Editing a minibinder against an IS200-like transposase domain

The target is a transposase IS200-like domain-containing protein from Bacillota.

Target sequence: MPRAARIKSKSRIYHIIMRGINRQTLFEDEEDCAKFIQTLQKYREICEYKLYAYCLMGNHLHVLLKEDNEPLETVMRRICGSYVLWYNKKYDRIGYLFQDRFKSEPVEDEIYFSKSNKGWNSNKHSKL

Starting binder sequence: QDYSRAGKRDKASFREFLKTLSKLDLTSPALAKIIGDMIEDTVEYLRERGLFSKKMKKALKKAAKAFANHPDLQKRIEKLANQ

Backbone model:
């Protein structure tokens, strides 16, 4: 049985869900959330993905991002690995924090930022 | 005592999420659907924990204004806010 290839997104945009293993809390306080956000920002500069949105709840999180040079799996491994190391040190624990598979859903259309698209407009081609 | 801090954190995260979404230029039905799904899942999480307060509903109604160009999404969000 193959560890099935993720459904690829032509737009390279994905909605990602990550959950704590065995009902583990991911974010106990504001410091934990701030650290995860800092980790997202750090690896955005290294991996060059675009971060559109995120939502951090106590036992799971959502991220909406666009993959660039580094594959999504590597990006998520770097982010999760870095956060897990910090979290385990803070809370004096060992072992995994996240389920070993994140859920990803491709977003088939390009996210549009008006400032990146201004001026060069071929409106006659927008309808099919 | 600490449970009240955890609840405040979840609500603050939800408000920041809505703020981030309001900055996106949504030109795509697929993206609008995904954003609706993300919001709905988060609202359900908050409801299950008794955290979907009147203040959170008001924040969600305010955020819906950012999606005027996507009336199906706007209506979906307003419905969630009124439940």
């Amino acid at each position: 049985m193959p560890r099935a290839a993720r459904i690829k997104s032509k737009s390279r945009i994905y909605h990602i869900i990550m959950r704590g293993i065995n009902r583990q809390t991911l974010f106990e306080d504001e410091e934990d959330c701030a650290k995860f956000i800092q980790t997202l920002q750090k690896y955005r500069e290294i991996c060059e993905y675009k971060l559109y949105a995120y939502c951090l709840m106590g036992n799971h999180l959502h991220v909406l991002l666009k993959e660039d040079n580094e594959p999504l799996e590597t990006v998520m491994r770097r982010i999760c690995g870095s956060y897990v190391l910090w979290y385990n040190k803070k809370y004096d624990r060992i072992g995994y924090l996240f389920q070993d598979r994140f859920k990803s859903e491709p977003v088939e259309d390009e996210i549009y930022f008006s400032k990146s698209n201004k001026g060069w407009n071929s409106n006659k081609h927008s309808k099919l | 005592q600490d449970y009240s801090r955890a609840g405040k954190r979840d609500k603050a995260s939800f408000r920041e999420f809505l703020k981030t979404l309001s900055k996106l230029d949504l030109t795509s039905p697929a993206l609008a659907k995904i954003i609706g799904d993300m919001i709905e899942d988060t609202v359900e999480y908050l409801r299950e924990r008794g955290l979907f307060s009147k203040k959170m509903k008001k924040a969600l109604k305010k955020a819906a204004k950012a999606f005027a160009n996507h009336p199906d999404l706007q209506k979906r969000i307003e419905k969630l806010a009124n439940q």

Every structure and binding outcome here comes from prediction, and none has been measured.

Does R9Y/T27E make this a weaker binder? Yes, it is predicted to be weaker, and the starting design stays. In the binder's first helix, Arg9 hydrogen-bonds to the backbone of target Phe27 and lies against Asp29, Glu30 and Cys33, while tyrosine reaches only Glu30 and Cys33. In the following loop, the binder's new Glu27 adds a salt bridge to target Lys115, which apparently does not make up for the losses.

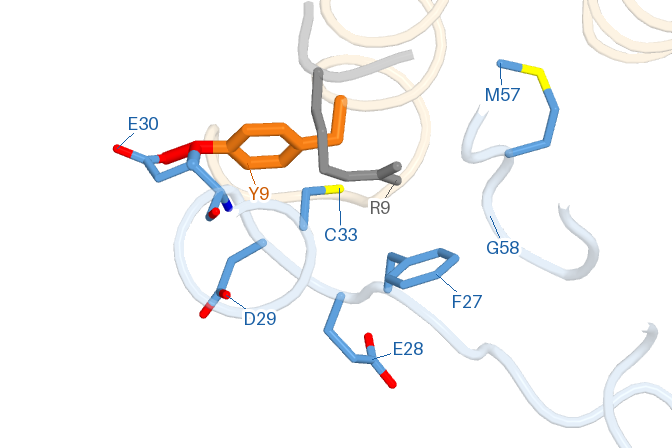
R9Y near target Phe27, Asp29, Glu30 and Cys33, with the old side chain in gray, the new one in orange and target residues in blue. Here and below, any dashes link polar atoms that lie close in one sampled model; the text follows the consensus of the predictions, so the two can differ.

Should S13P/M38Q be a priority when choosing binders to make? No, predicted binding falls sharply. Binder Ser13 normally hydrogen-bonds to the backbone of target Leu56, and Met38, in the second helix, rests on target His15 and His62. The variant cannot be placed reliably on the target. Proline may distort the first helix, or glutamine may be too polar to replace methionine.

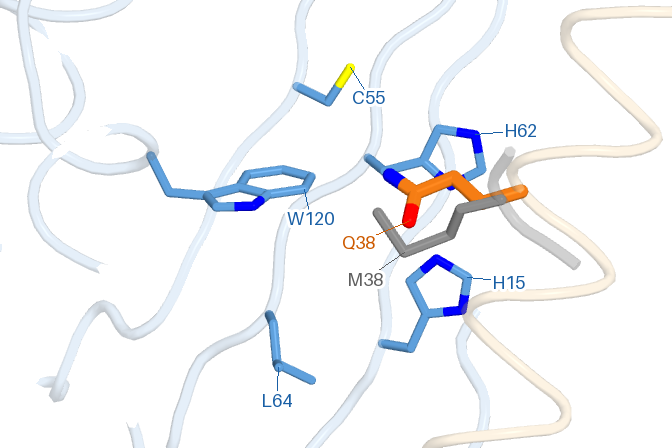
M38Q with target His15, Cys55, His62 and Leu64.

Does binding drop with D25V/L31Y? Yes, it drops in the prediction. Binder Leu31, in the second helix, touches target Val107 and Ile111. Tyrosine keeps these contacts and adds hydrogen bonds to the backbone of Asp109 and Glu110, while the binder's loop residue Val25 gains a backbone hydrogen bond with target Tyr112. These apparent gains do not explain the result.

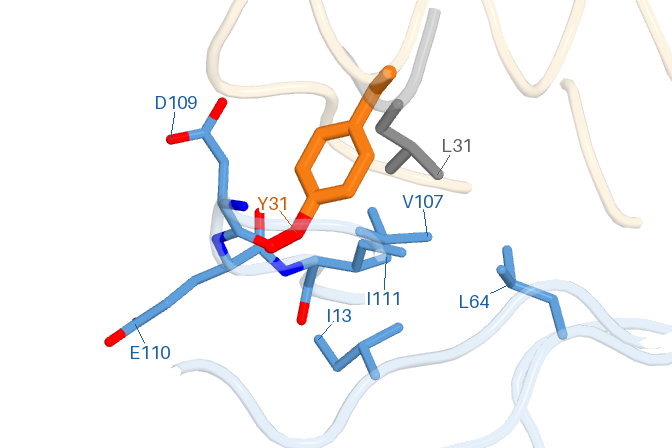
L31Y with target Val107, Asp109, Glu110 and Ile111.

Is the binder weaker with F17L/L21F? Yes, it is modelled as weaker. Both edits sit in the first helix, where Phe17 lies across target Tyr54 and Cys55. Leucine retains only Cys55, and binder position 21 merely grazes target Ala53 with either side chain. A ring added at the margin probably cannot replace one removed from the contact surface.

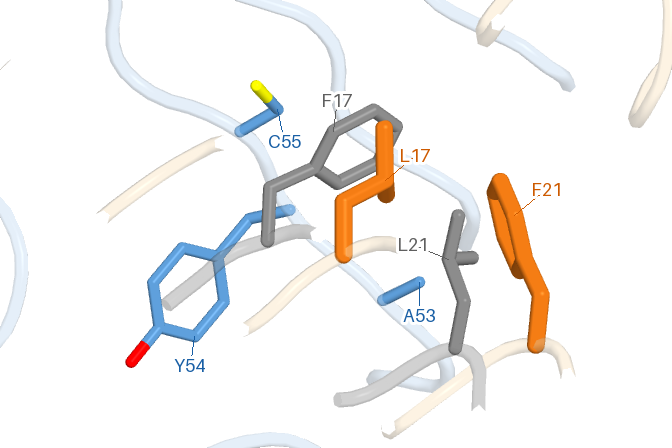
F17L/L21F beside target Ala53, Tyr54 and Cys55.

Is A6N/D25T worth prioritizing? Not particularly, since predicted binding is about the same, and the edits are not kept. Position 6, in the binder's first helix, hardly reaches target Glu28 before or after. Binder Thr25 gains the backbone hydrogen bond with target Tyr112. Elsewhere, binder Glu16 and Thr20 engage target Tyr54 while Leu31 leaves target Val107, so gains and losses may cancel.

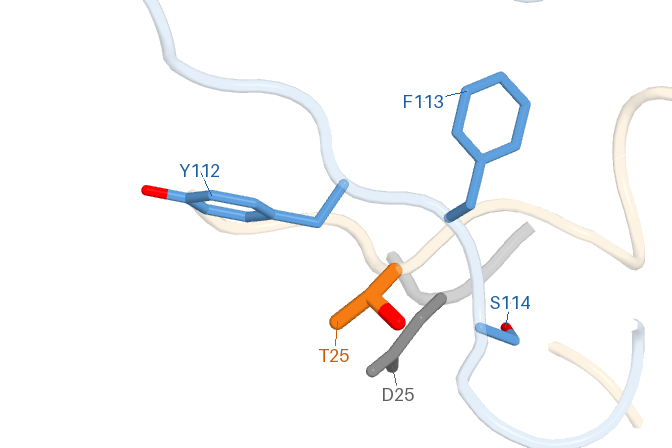
D25T beside target Tyr112, Phe113 and Ser114.

Does D25I/Y45S lower binding? Yes, computed binding drops. Tyr45, in the binder's second helix, covers target Met57, Asn59 and His60 and hydrogen-bonds to the backbone of Gly58. Serine is too short to do more than brush this patch. Ile25 extends the binder loop's contact from target Tyr112 to Phe113 and Ser114, but losing the tyrosine likely matters more.

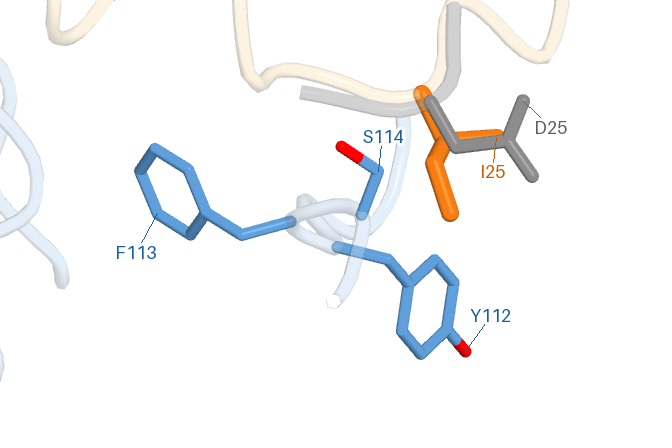
D25I near target Tyr112, Phe113 and Ser114, with the old binder overlaid on the new pose.

Would D25L/L31M weaken the binder? No, it is predicted to be roughly equivalent, and the starting design remains the best design so far. Binder position 25 loses its hold on target Tyr112, and position 31 trades target Val107 and Ile111 for Ile13 and Leu64. Flexible methionine seems able to find other hydrophobic partners at little cost.

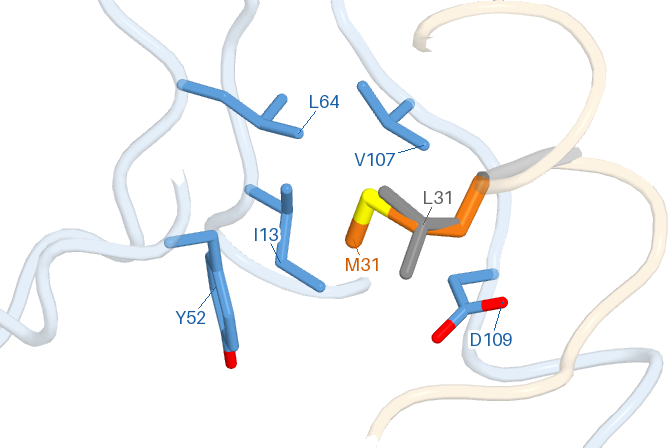
L31M among target Ile13, Leu64 and Val107, with the old binder overlaid on the new pose.

Should R9M/L31S move up the list of binders to make? No, expected binding falls a long way. Binder Met9 has no lasting contact where arginine lay along target Asp29 and Glu30. Binder Ser31 keeps target Val107 and hydrogen-bonds to the backbone of Glu108, but loses Ile111. The binder also shifts, breaking the hydrogen bonds from its Asp10 and Ser13 to target Gly58 and Leu56. Either original side chain may help keep it seated.

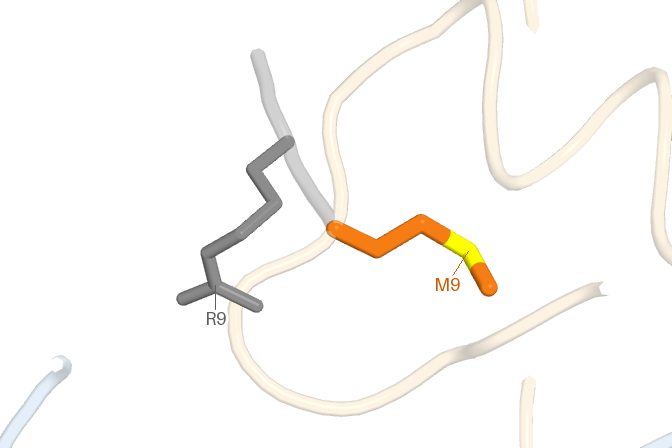
R9M with the old binder overlaid on the new pose and no target residue near enough to draw.

How does E16A/T42S fare: does binding drop? Yes, it drops steeply in the prediction. Position 16, in the binder's first helix, has no stable target contact either way. Thr42, in the second, sits against target Cys55 and Met57, which serine only skims. The missing methyl group is a plausible cause, though the paired edit prevents a firm assignment.

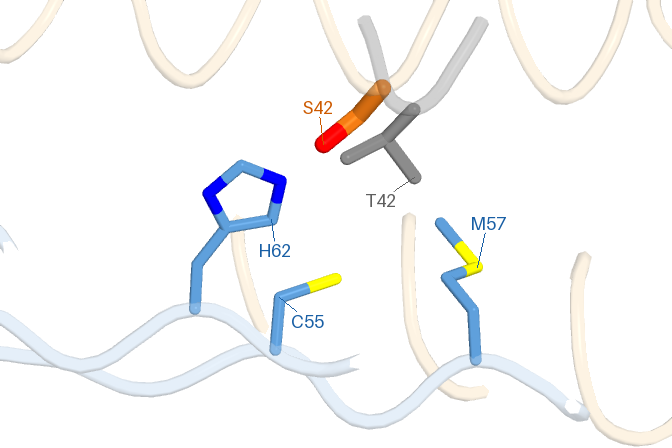
T42S facing target Cys55, Met57 and His62.

Does S28G/L46E give a weaker binder? Yes, according to the prediction. Ser28, in the binder's loop, hydrogen-bonds to target Asp109, and glycine gives that up, although nearby binder backbone picks up bonds to the same residue. In the second helix, Glu46 presses on target Met57, which leucine only grazed. A floppier loop or a charge beside a nonpolar side chain could be responsible.

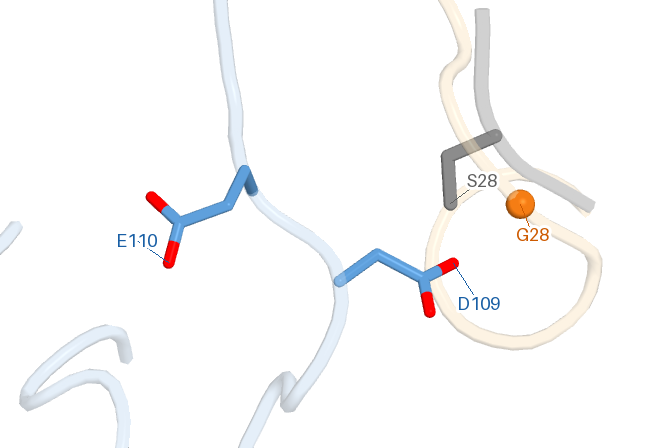
S28G next to target Asp109 and Glu110.

Does S28D/M38E deserve priority? No, predicted binding is far poorer, and no dependable bound arrangement emerges. Aspartate puts a negative charge where binder Ser28 bonded to the acidic target Asp109. Glutamate puts another where binder Met38 lay against target His15 and His62. Repulsion and the cost of burying a charge are both reasonable suspects.

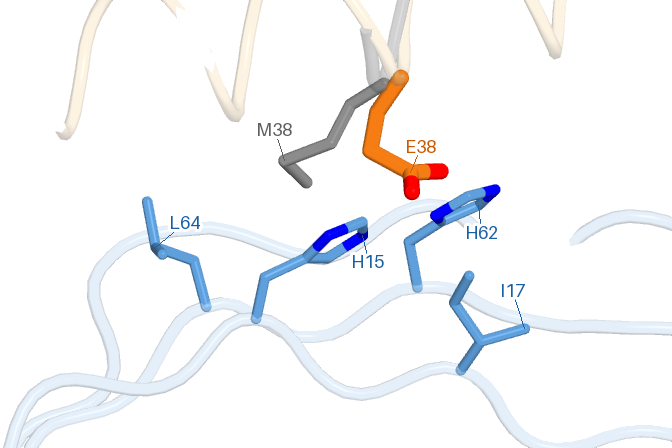
M38E overlaid on the earlier design's pose, with target His15, Ile17, His62 and Leu64.

With R9Y/D41L, does binding fall? Yes, it is computed to fall heavily. Asp41, in the binder's second helix, hydrogen-bonds to target His60 and His62, which a leucine side chain cannot do. The variant's placement is too uncertain to read new contacts. R9Y did less harm when paired with T27E, which points toward D41L without isolating it.

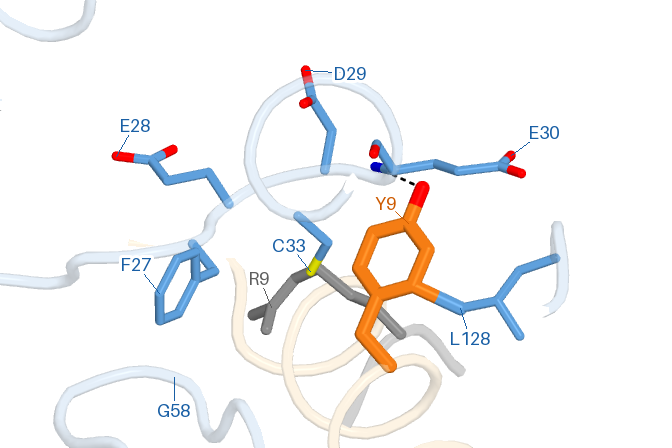
R9Y with target Phe27, Glu28, Asp29, Glu30 and Cys33.

Is I34W/T42A a weaker binder? Yes, it is predicted to be much weaker. Ile34, in the binder's second helix, touches target His15, Glu105 and Val107, and tryptophan exchanges Glu105 for Leu64. Binder Ala42 scarcely reaches target Cys55 and Met57, and binder Phe17 loses target Tyr54. The bulky ring may disturb the fit, while alanine may leave position 42 underfilled, much like serine.

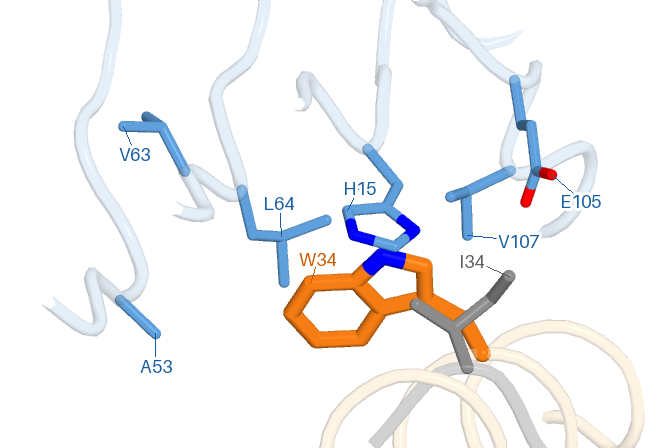
I34W among target His15, Leu64, Glu105 and Val107.

Should L24I/D25E be prioritized? Yes, predicted binding rises, and this becomes the best design so far. In the binder's loop, Leu24 touched target Phe113, and isoleucine reaches Ile111 as well. Binder Glu25 stays on target Tyr112, adds a backbone hydrogen bond with it and touches Phe113. Earlier variants made that bond without improving, so better side-chain packing is the likelier explanation, though neither edit is tested alone.

The binder's first helix adjusts too. Phe14 gains target Met57 and Phe17 gains target His62, while Arg9 leaves target Phe27 and Cys33 and bonds to the backbone of Glu28.

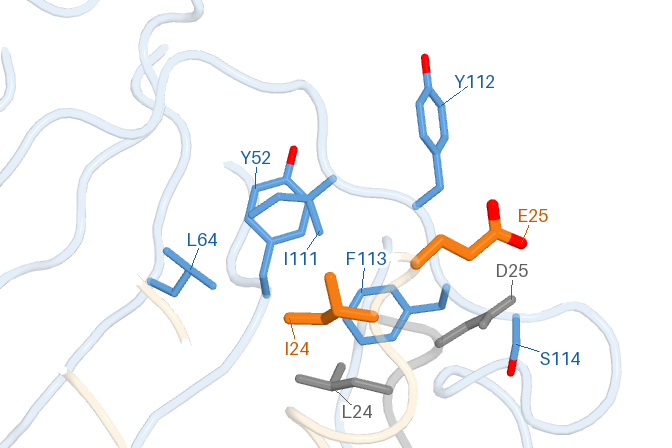
L24I/D25E with target Ile111, Tyr112, Phe113 and Ser114.

Does binding drop when A30Q/T42N is added to that design? No, it climbs in the prediction, and both edits are carried forward. Ala30, early in the binder's second helix, hardly met target Asp109, whereas glutamine hydrogen-bonds to the backbone of Pro106 and Glu108. At binder position 42, threonine's contact with target Met57 gives way to asparagine's hydrogen bonds with His60 and His62, and binder Leu46 now rests on Met57. Neutral amides can both donate and accept hydrogen bonds, which plausibly suits these sites, but the credit cannot be divided.

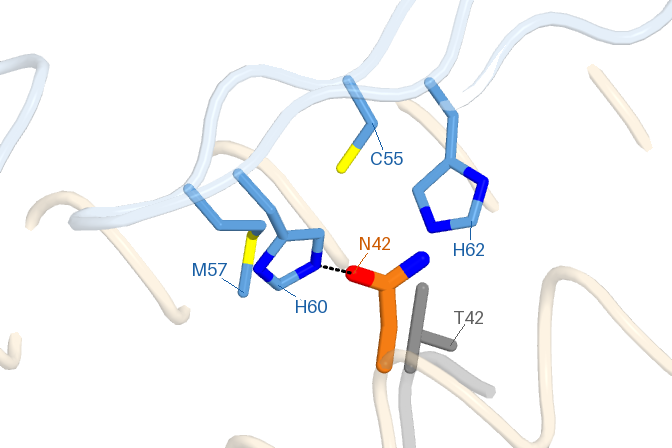
T42N with target Cys55, Met57, His60 and His62.

Does T27F/N42P weaken the best design so far? No, it is modelled as about equal, and the edits are not adopted. Binder position 27 stays at the fringe, near target Asp109. Pro42 gives up the histidine hydrogen bonds and nestles against target Cys55 and Met57, while binder Lys19 and Ser22 gain contacts with target Trp120 and Asn117. Proline usually strains a helix, but its nonpolar ring may fill this spot well enough to compensate.

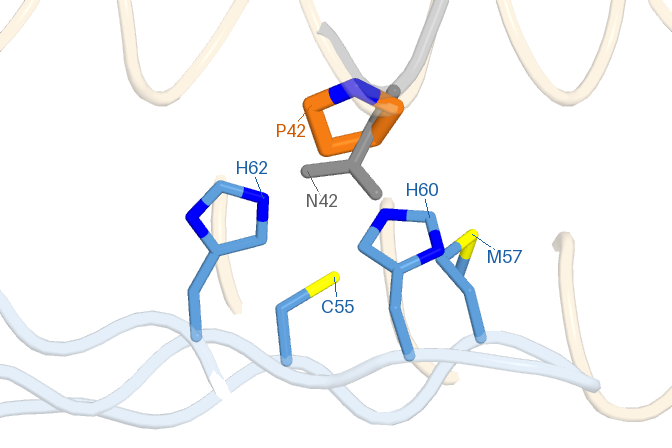
N42P with target Cys55, Met57, His60 and His62.

Is there a reason to prioritize T27S/N69D? No particular one, as expected binding is essentially unchanged, and the edits are left out. Both sit in binder loops. Threonine and serine at position 27 only brush target Asp109 and Glu110, and position 69 makes no consistent contact in either form, which fits the neutral result.

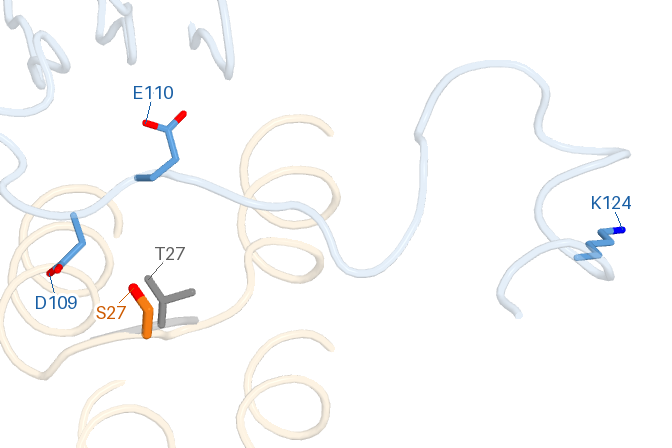
T27S near target Asp109, Glu110 and Lys124.

The best design overall carries L24I/D25E/A30Q/T42N. It is predicted to bind far better than the starting design, and its interface is modelled with confidence.

Final binder sequence: QDYSRAGKRDKASFREFLKTLSKIELTSPQLAKIIGDMIEDNVEYLRERGLFSKKMKKALKKAAKAFANHPDLQKRIEKLANQ

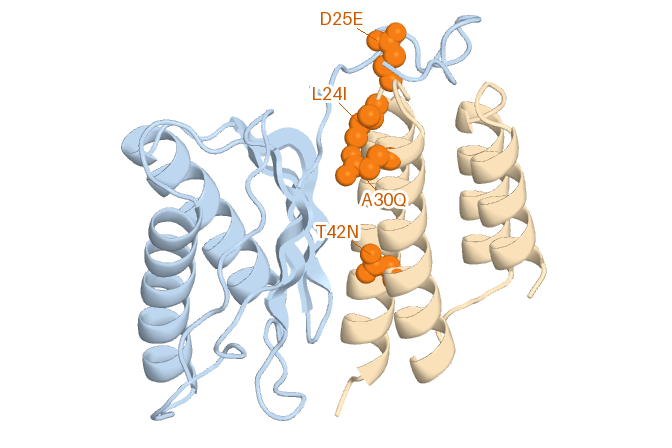
The whole final complex, with the target in pale blue, the binder in pale orange and side chains that differ from the start as orange spheres.

The predictions favor a binder whose first two helices cover the target from Ala53 to His62. In the first helix, that means aromatic side chains at positions 14 and 17, with small polar Asp10 and Ser13 bonding to the target's backbone and a long, positive Arg9 beside the acidic stretch from target Glu28 to Glu30. In the second, it means medium-sized hydrophobic residues at 34 and 38, a hydrogen-bonding Asp41 facing target Arg19 and His62, and a tyrosine at 45 over target Met57 to His60. Position 42 seems to need enough side chain to engage the target, through hydrogen bonds as with asparagine or packing as with proline.

Along the target loop from Val107 to Ser114, the favored binder has a branched hydrophobic Ile24, a longer Glu25 lying on target Tyr112, a Ser28 hydroxyl for target Asp109 and a Gln30 amide that reaches the target's backbone. Binder positions 6, 27 and 69 appear more tolerant.

The predictions disfavor variants that replace Arg9, shrink positions 17, 42 or 45, make 38 polar or 41 nonpolar, or put proline at 13, glycine or aspartate at 28, tyrosine or serine at 31, or tryptophan at 34. Because the edits came in pairs, each of these preferences remains an inference.